The target is a DUF2004 domain-containing protein from Neisseriaceae.

Target sequence: MSVQHSYFQTLSTDGFDGDIDVCWEQELHVGGNSPRVALWAGSDADLTAATLDAFAAFLARLNEADQAARAAIAAYLVGDGEYISLHAEEIEDAAYPQEPAAFAQAMQLTNIGLWASNPNGGDGEAEPIVMDYNIDPERSDQILAVKIDLGGKIIGIDWES

Starting antibody Fv, numbered sequentially along each chain: VH: EVQLVESGGGLVQPGGSLRLSCAASGFNLLFYHMHWVRQAPGQGLEWVAYIKPYLGKTSYADSVKGRFTISADTSKNTAYLQMNSLRAEDTAVYYCARDGDYDSSGRPLTFIQYWGQGTLVTVSS VL: DIQMTQSPSSLSASVGDRVTITCRASQSIRNALAWYQQKPGKAPKLLIYSASSLQSGVPSRFSGSRSGTDFTLTISSLQPEDFATYYCQQHGILPSPRTFGQGTKVEIK

The predicted pose of the binder on its target:
């Protein structure tokens, strides 16, 4: 079976056997970065028109979402500067900005996850849109993940790797 | 309960190939660093490789670069180590391992917390 | 790559002794140092992570500390079940290999 959508075109989870995997991906361009954008689903039933429309609306305003995410990261870094100090101490010859707002602007957006299916099978909070930022992807695997709901509201930032 | 079960070890001649498997249960391997760590008989631990499947990111020890390939099949919740051009010094017990969840401060835990029981690879003429 | 130099390579001790094992990193790794215990024929077991944080279920006689690039595992009063090999591992320098120290074998005197 497959699902049709005006933006994402043909989507299918055939062969996924209930496991969540990528059913759509592209490299997009935003704010000088080229994130890999991937749509994750475990079932065609999770690929609803409402969810896909929300993802498409998010991508249509990606520049605004990126700026809002960096502002949220700046606030996060004011409250907890450990991500900044980690990279300053552990990366030799690092020349990253130390001020939270400048640091957040210098971070690279590397990945965007569009989660039509909850990866925890409904056991955890739904976090349908995730923007992954990294200060130095060549030398760090440490990510500030900005979690966004289907309405485009930032609901949290998690430090992941 | 987190469980890791290695398989695929055995006897192989120098220059040969083997593929090790690590079947994971109790968690979705997509979201974790999965490692291979080896231990030659009577020797210490040597980290071999990791994969973070969500990011498609891999890393290898210099001693195995170009010969070993780590991969994952998320549909089977299984990680693999493809070992080519095997040498006598690759003889070891190979452990599959997973990093930790996160510490009490909410940051990711990058240390290895969970280990399989290992599978023996013997490279001998 | 970051080198982890562990000392001593072996030591002999009696039940009740205070045992100290050290590990030195070749460059700053902040607190990103784990300690593992391994008994013959078994997989390693995590004892300490982030230099000084005790893993759940590990007895409080184990402790870890850091001074610069020098890390110490201390067993305050050695028990019969503590005769094993101990390894340090750096776990925070990215994307560098997760290197181990060469190990310290703790033997009964």
């Amino acid at each position: 079976m497959s699902v049709q959508h005006s933006y994402f075109q043909t989507l299918s989870t055939d062969g996924f056997d209930g496991d969540i995997d990528v059913c759509w991906e592209q490299e997009l361009h935003v704010g000088g970065n080229s994130p890999r954008v991937a749509l994750w689903a475990g079932s065609d039933a999770d690929l609803t028109a409402a969810t896909l429309d929300a993802f498409a609306a998010f991508l249509a305003r990606l520049n605004e979402a990126d700026q809002a995410a960096r502002a949220a990261i700046a606030a996060y870094l004011v409250g907890d500067g450990e991500y900044i100090s980690l990279h300053a101490e552990e990366i030799e010859d690092a020349a990253y900005p130390q001020e939270p707002a400048a640091f957040a602007q210098a971070m690279q957006l590397t990945n965007i996850g569009l989660w039509a299916s909850n990866p925890n099978g409904g056991d955890g909070e739904a976090e349908p849109i995730v923007m992954d930022y990294n200060i130095d992807p060549e030398r760090s695997d440490q990510i500030l993940a900005v979690k966004i709901d289907l309405g485009g509201k930032i609901i949290g930032i998690d430090w992941e790797s | 309960e987190v469980q890791l079960v290695e398989s695929g070890g055995g006897l192989v001649q120098p220059g040969g190939s083997l593929r090790l498997s690590c079947a994971a249960s109790g968690f979705n391997l997509l979201f974790y660093h999965m490692h291979w760590v080896r231990q030659a008989p009577g020797q210490g631990l040597e980290w071999v490789a990791y994969i973070k499947p969500y990011l498609g990111k891999t890393s290898y020890a210099d001693s195995v670069k170009g010969r070993f390939t780590i991969s994952a099949d998320t549909s089977k919740n299984t990680a693999y180590l493809q070992m080519n051009s095997l040498r006598a010094e690759d003889t070891a017990v190979y452990y599959c391992a997973r990093d930790g969840d996160y510490d009490s401060s909410g940051r990711p835990l990058t240390f290895i917390q969970y280990w399989g029981q290992g599978t023996l690879v013997t490279v001998s003429s | 790559d970051i080198q982890m130099t562990q000392s001593p390579s072996s030591l002999s001790a009696s039940v009740g002794d205070r045992v100290t094992i050290t590990c030195r990193a070749s460059q700053s790794i902040r607190n990103a140092l784990a300690w593992y215990q391994q008994k013959p024929g078994k997989a390693p077991k995590l004892l300490i992570y982030s230099a000084s944080s005790l893993q759940s279920g590990v007895p409080s006689r184990f402790s870890g500390s850091r001074s610069g690039t020098d890390f110490t595992l201390t067993i305050s009063s050695l028990q019969p079940e503590d005769f094993a090999t101990y390894y340090c591992q750096q776990h925070g320098i990215l994307p560098s290999p997760r290197t181990f120290g060469q190990g310290t074998k703790v033997e009964i005197k």

All structures and changes in binding described here are computed predictions, not experimental observations.

The first mutant carries VL L94->K, in CDR-L3, where the leucine rests against target S140 and D141. It is expected to bind the target far less avidly than the parent sequence, for now the starting design, which is kept. The model cannot place this mutant reliably, so there are no new contacts to inspect. A lysine beside an aspartate looks attractive on paper, but D141 already pairs with VL R98, and the leucine's nonpolar bulk may be more useful here than another charge.

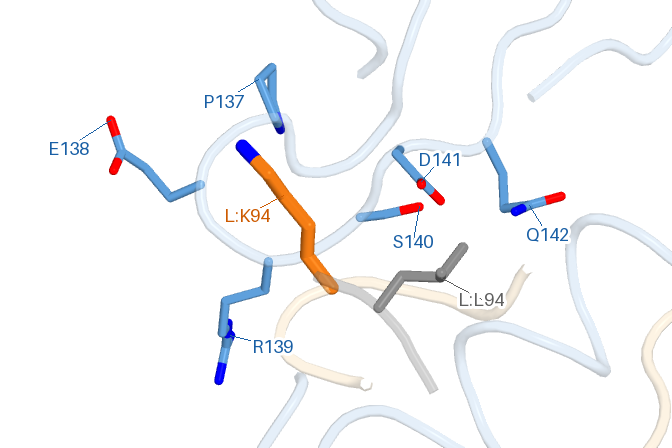
VL L94->K near target R139, S140 and D141, with the old side chain in gray, the new one in orange and target residues in blue. Here and below, any dashes link polar atoms that lie close in one sampled model; the text follows the consensus of the predictions, so the two can differ.

Next is VH T110->Y, in CDR-H3. The threonine only grazes target Q142 and S161. With this mutation, the binder likely ranks far below the parent sequence, and the threonine stays. No dependable model of the complex emerges. Light contact does not guarantee spare room, and an aromatic ring may crowd the target or the binder's own loops.

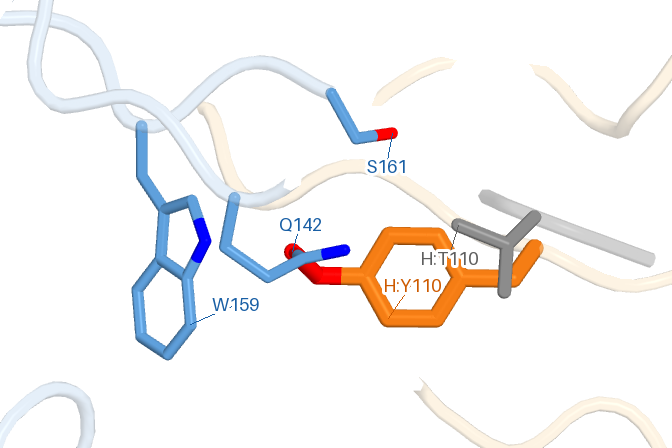
VH T110->Y with target Q142, W159 and S161.

VH P108->F changes a CDR-H3 proline that lies against target W159, E160 and S161, the end of the target chain. This is predicted to make little difference to binding, and the parent sequence is retained. The phenylalanine keeps W159 and reaches target L86, but leaves E160 and S161. Elsewhere, VH R107 stops packing against target E82, and VL S28 and R30 loosen their hold on target E89. The new hydrophobic contact may roughly offset these losses.

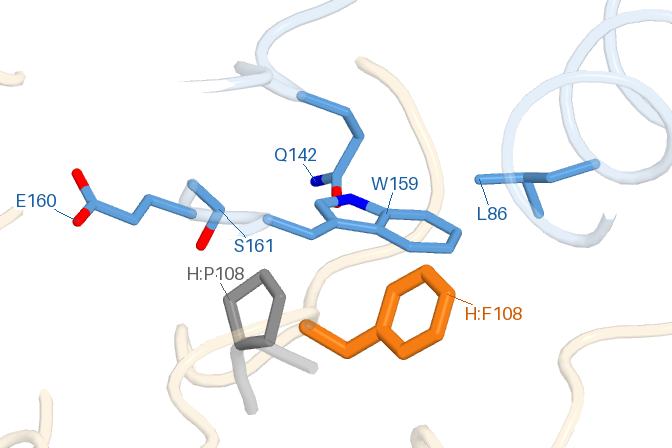
VH P108->F with target L86, W159, E160 and S161.

In CDR-H2, VH L55->K replaces a leucine that leans on target I143. By prediction, the mutant should bind much less avidly than the parent sequence, and it is set aside. Its position on the target is uncertain, so the explanation rests on chemistry. Leucine against isoleucine keeps greasy surfaces out of water, whereas a lysine would probably have to shed water from its charged tip to occupy the same spot.

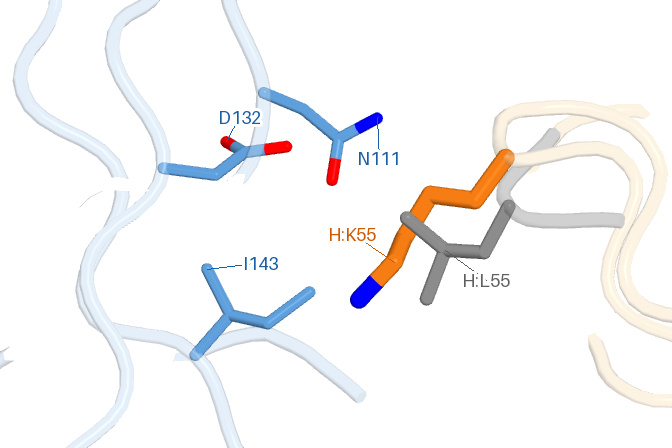
VH L55->K with target N111, D132 and I143.

VH L30->Q alters a CDR-H1 leucine that sits against target W40. With glutamine, the binder likely ranks alongside the parent sequence, which stays unchanged. The glutamine still lies on W40, although VH F31 loses target P119, and the hydrogen bonds from VH Y54 to target D132 and from VL S28 to target E89 disappear. An amide can lie flat on an aromatic ring, which may be why this position tolerates a polar residue.

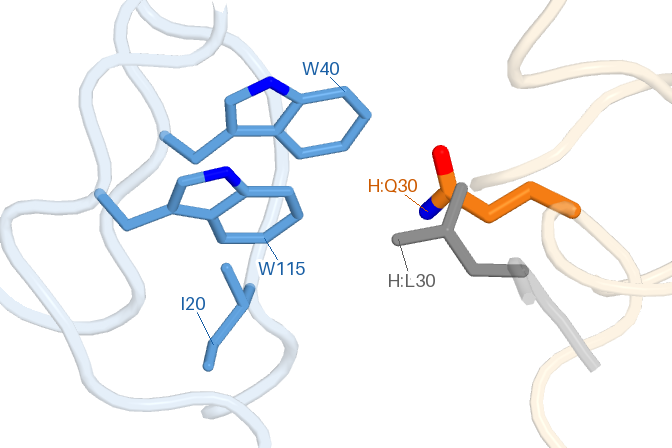
VH L30->Q with target I20, W40 and W115.

The next mutant combines VH P108->A with VL I93->K. The proline contacts target W159, E160 and S161, and the CDR-L3 isoleucine packs against target E90. The pair is predicted to impair binding severely, and neither mutation is kept. The model finds no convincing arrangement for the complex. Alanine offers less packing surface, and lysine puts a charge in place of a branched hydrophobic group. Either could be costly, and this mutant cannot separate their effects.

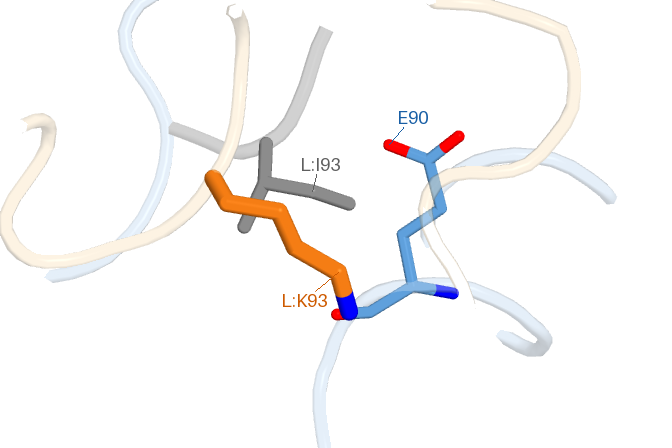
VL I93->K beside target E90, with the mutant laid onto the pose of the parent sequence.

VH P108->I changes the same proline alone, again at the contact with target W159, E160 and S161. This binder is expected to bind less avidly than the parent sequence, so proline remains. The docking is too uncertain to read. Since phenylalanine is tolerated and isoleucine is not, hydrophobicity alone seems insufficient, and proline's backbone constraint does not seem essential. Shape may matter more: a ring may fit beside W159 where a side chain that branches close to the backbone does not.

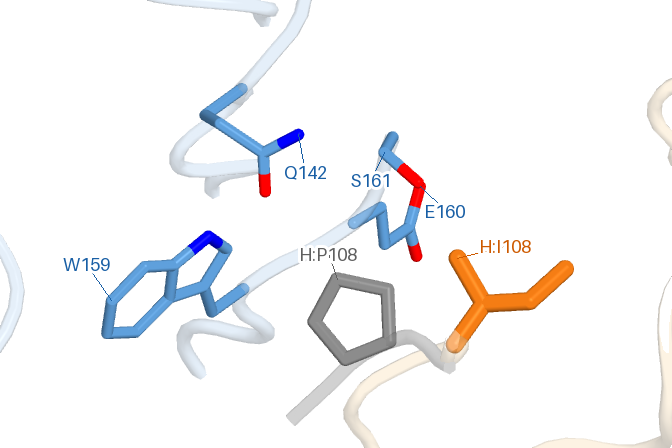
VH P108->I with target Q142, W159, E160 and S161.

VH G56->R comes together with VL S28->L. The glycine, in CDR-H2, has no persistent contact with the target, while the CDR-L1 serine hydrogen-bonds to target E89. With both mutations, the binder likely ranks above the parent sequence, and it becomes the new parent. The arginine forms a salt bridge with target E25 and packs against target R36, despite the like charge nearby. The leucine gives up the hydrogen bond and finds no lasting partner. Reaching a new acidic residue is a plausible source of the gain, but this comparison cannot assign credit to either mutation.

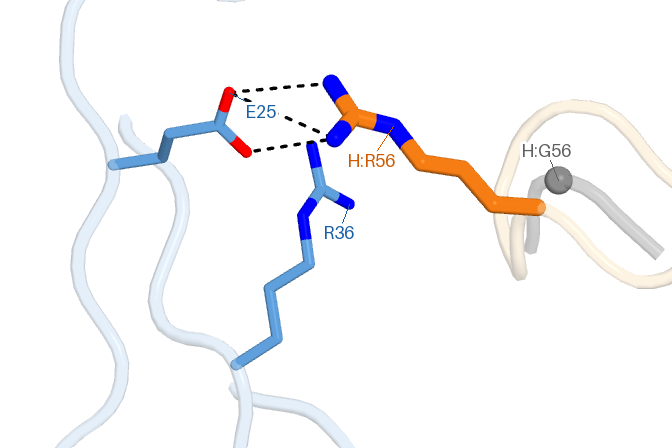
VH G56->R with target E25 and R36.

VH K52->H changes a CDR-H2 lysine that packs against target S161 and hydrogen-bonds to its backbone. The mutation leaves predicted binding about where it is, and the lysine is retained. Histidine reproduces both interactions. Elsewhere, VH N28 gains a hydrogen bond to the backbone of target P119 and VH K76 meets target D17, without a net predicted benefit. Because histidine is usually neutral, donating a hydrogen bond may matter more here than carrying a full charge.

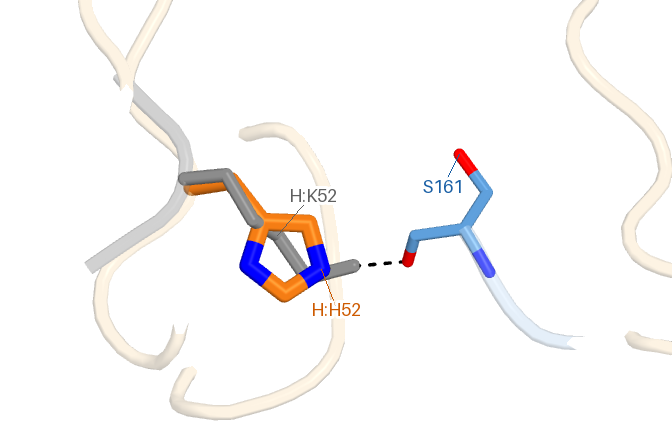
VH K52->H with target S161.

VH R56->S replaces the arginine that pairs with target E25 and lies against target R36. The mutant is expected to bind far less avidly than the parent sequence, so the arginine stays. Serine makes no lasting contact with the target, and the hydrogen bond from framework residue VH T74 to target D21 is also lost. Like the original glycine, serine is presumably too short to reach E25. With VL L28 present on both sides of the comparison, this supports a real role for the arginine, although it does not test what the leucine contributes.

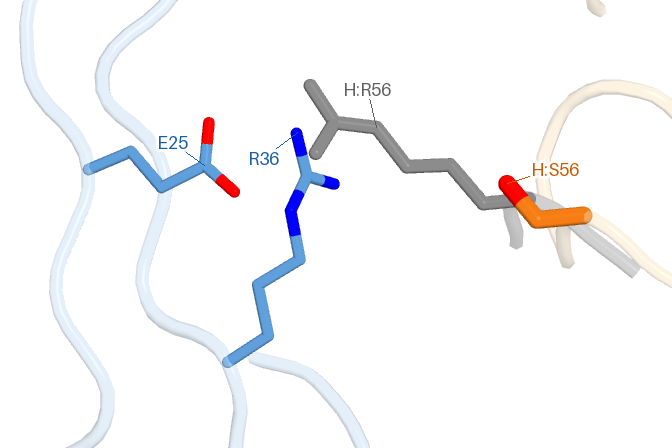
VH R56->S with target E25 and R36.

VH K52->L returns to the lysine that contacts target S161 and bonds to its backbone. With leucine, the binder likely ranks below the parent sequence, and the mutation is dropped. The leucine only brushes S161, and its side chain cannot form a hydrogen bond. Taken with the tolerated histidine, this suggests that the position needs a polar donor.

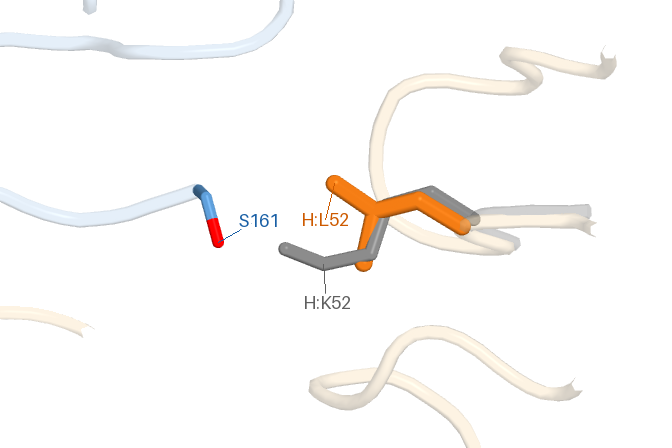
VH K52->L with target S161.

VH G106->R and VH R107->G together shift an arginine one place along CDR-H3. In the parent sequence, G106 just skims target W159, while R107 forms a salt bridge with target D80 and packs against target E82 and W159. The swap is predicted to impair binding greatly and is not carried forward. No reliable pose is found. Net charge is unchanged, so placement seems to matter: the arginine may no longer reach its partners, the loop may need its glycine where it was, or both.

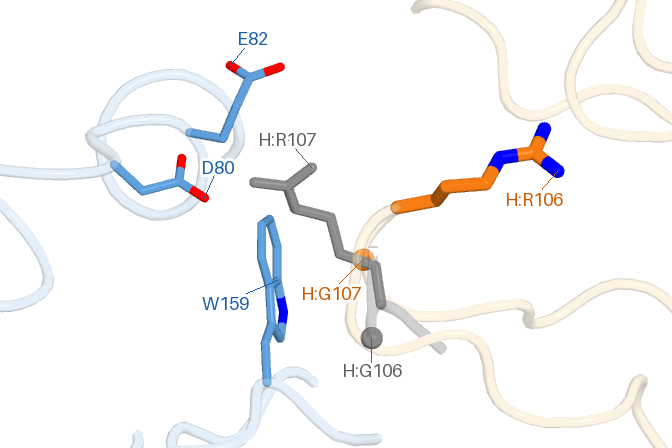
VH G106->R and VH R107->G with target D80, E82 and W159.

VH G106->Y changes only the glycine, with its faint contact to target W159. This mutant is expected to bind much less avidly than the parent sequence, which is kept. Here too the model cannot settle on a complex. R107 is still present, so replacing the glycine appears damaging in itself. Both mutants with a large residue here fare poorly, perhaps because space is tight or because the loop needs a backbone bend that glycine adopts most easily.

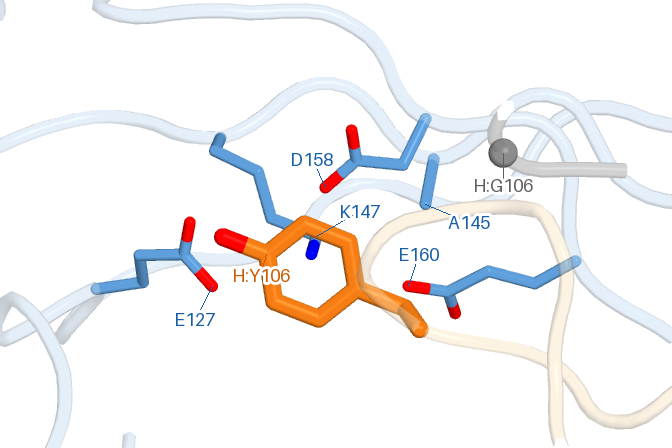
VH G106->Y near target K147, D158 and E160, with the mutant laid onto the pose of the parent sequence.

VH Y54->R replaces a CDR-H2 tyrosine that packs against target W40, W115 and D132 and hydrogen-bonds to D132. With arginine, the binder likely ranks above the parent sequence and takes its place. The arginine leaves W40 but stays on W115, and it forms salt bridges with target D132 and E160. Its flat, charged end probably suits a site where an aromatic ring lies close to carboxylates.

The rest of the interface adjusts as well. VH R56 gains contact with target V22, VH R107 pairs with target E82, and VL P95 meets target S140. Meanwhile VH F31 leaves target W115, VH H33 loses its hydrogen bond to target D141, and VL R30 loses its salt bridge to E82. The predicted gain may therefore reflect more than the local contacts.

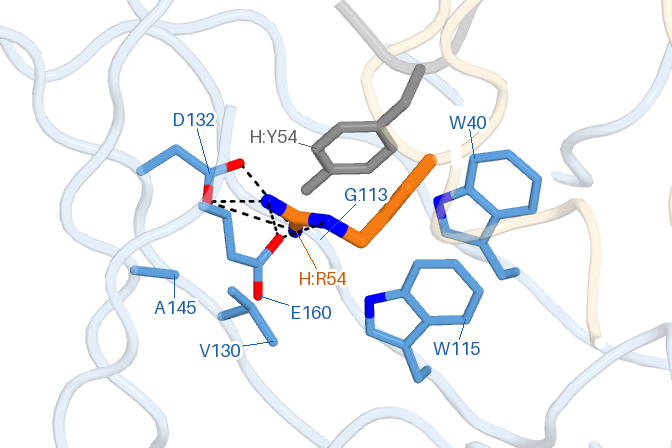
VH Y54->R with target W40, W115, D132 and E160.

VH Y102->K changes a CDR-H3 tyrosine that makes only glancing contact with target W159, E160 and S161. The mutation is predicted to improve binding and joins the parent sequence. The lysine hydrogen-bonds to the backbone of W159, so a loosely engaged ring gives way to a specific polar interaction. Its charge may also suit the neighboring target D158 and E160, although no salt bridge is modelled.

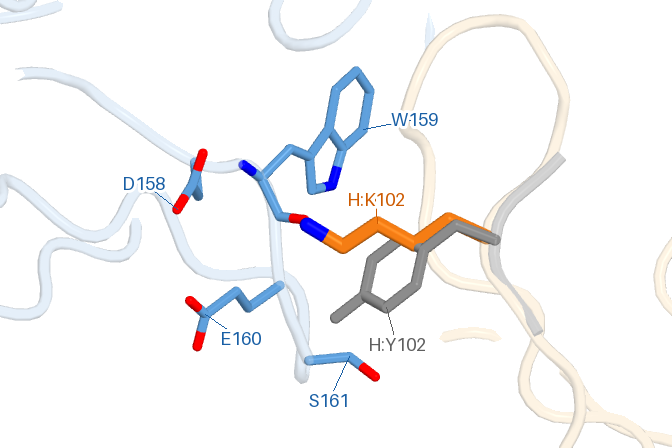
VH Y102->K with target D158, W159, E160 and S161.

The best design overall carries VH Y54->R, G56->R and Y102->K, along with VL S28->L. It is predicted to bind far better than the starting design, and its interface is modelled with confidence.

Final sequence: VH: EVQLVESGGGLVQPGGSLRLSCAASGFNLLFYHMHWVRQAPGQGLEWVAYIKPRLRKTSYADSVKGRFTISADTSKNTAYLQMNSLRAEDTAVYYCARDGDKDSSGRPLTFIQYWGQGTLVTVSS VL: DIQMTQSPSSLSASVGDRVTITCRASQLIRNALAWYQQKPGKAPKLLIYSASSLQSGVPSRFSGSRSGTDFTLTISSLQPEDFATYYCQQHGILPSPRTFGQGTKVEIK

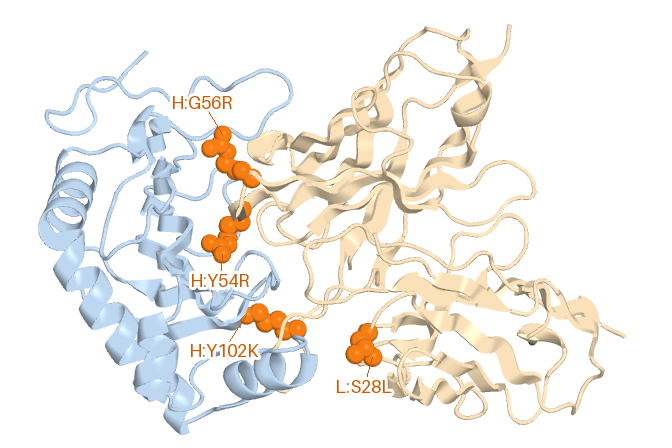
The final complex, with the target in pale blue, the binder in pale orange and the side chains that differ from the start as orange spheres.

For this target, the predictions favor long, positively charged side chains placed where each has a definite partner. Arginine at VH 54 lies on target W115 and pairs with D132 and E160, arginine at VH 56 reaches target E25, and lysine at VH 102 bonds to the backbone of target W159. VH 52 favors a hydrogen-bond donor, and in the final model its lysine pairs with target D141. VL R98 and R30, neither tested by mutation, form salt bridges with target D141 and E89, respectively.

Around these charges, the predictions favor keeping the packing intact: leucine at VH 55 against target I143, leucine at VL 94 against the target loop around R139, and a ring at VH 108, proline or phenylalanine, beside target W159. VH R107 and VL I93 also pack against the target in the final model, though each was changed only as part of a pair. VH 30 accepts either leucine or glutamine. The changes to avoid are lysine at VH 55 or VL 94, bulky residues at VH 106 or 110, isoleucine at VH 108, leucine at VH 52 and a short side chain at VH 56. Although the target surface is acidic, added positive charge is predicted to help only at particular positions.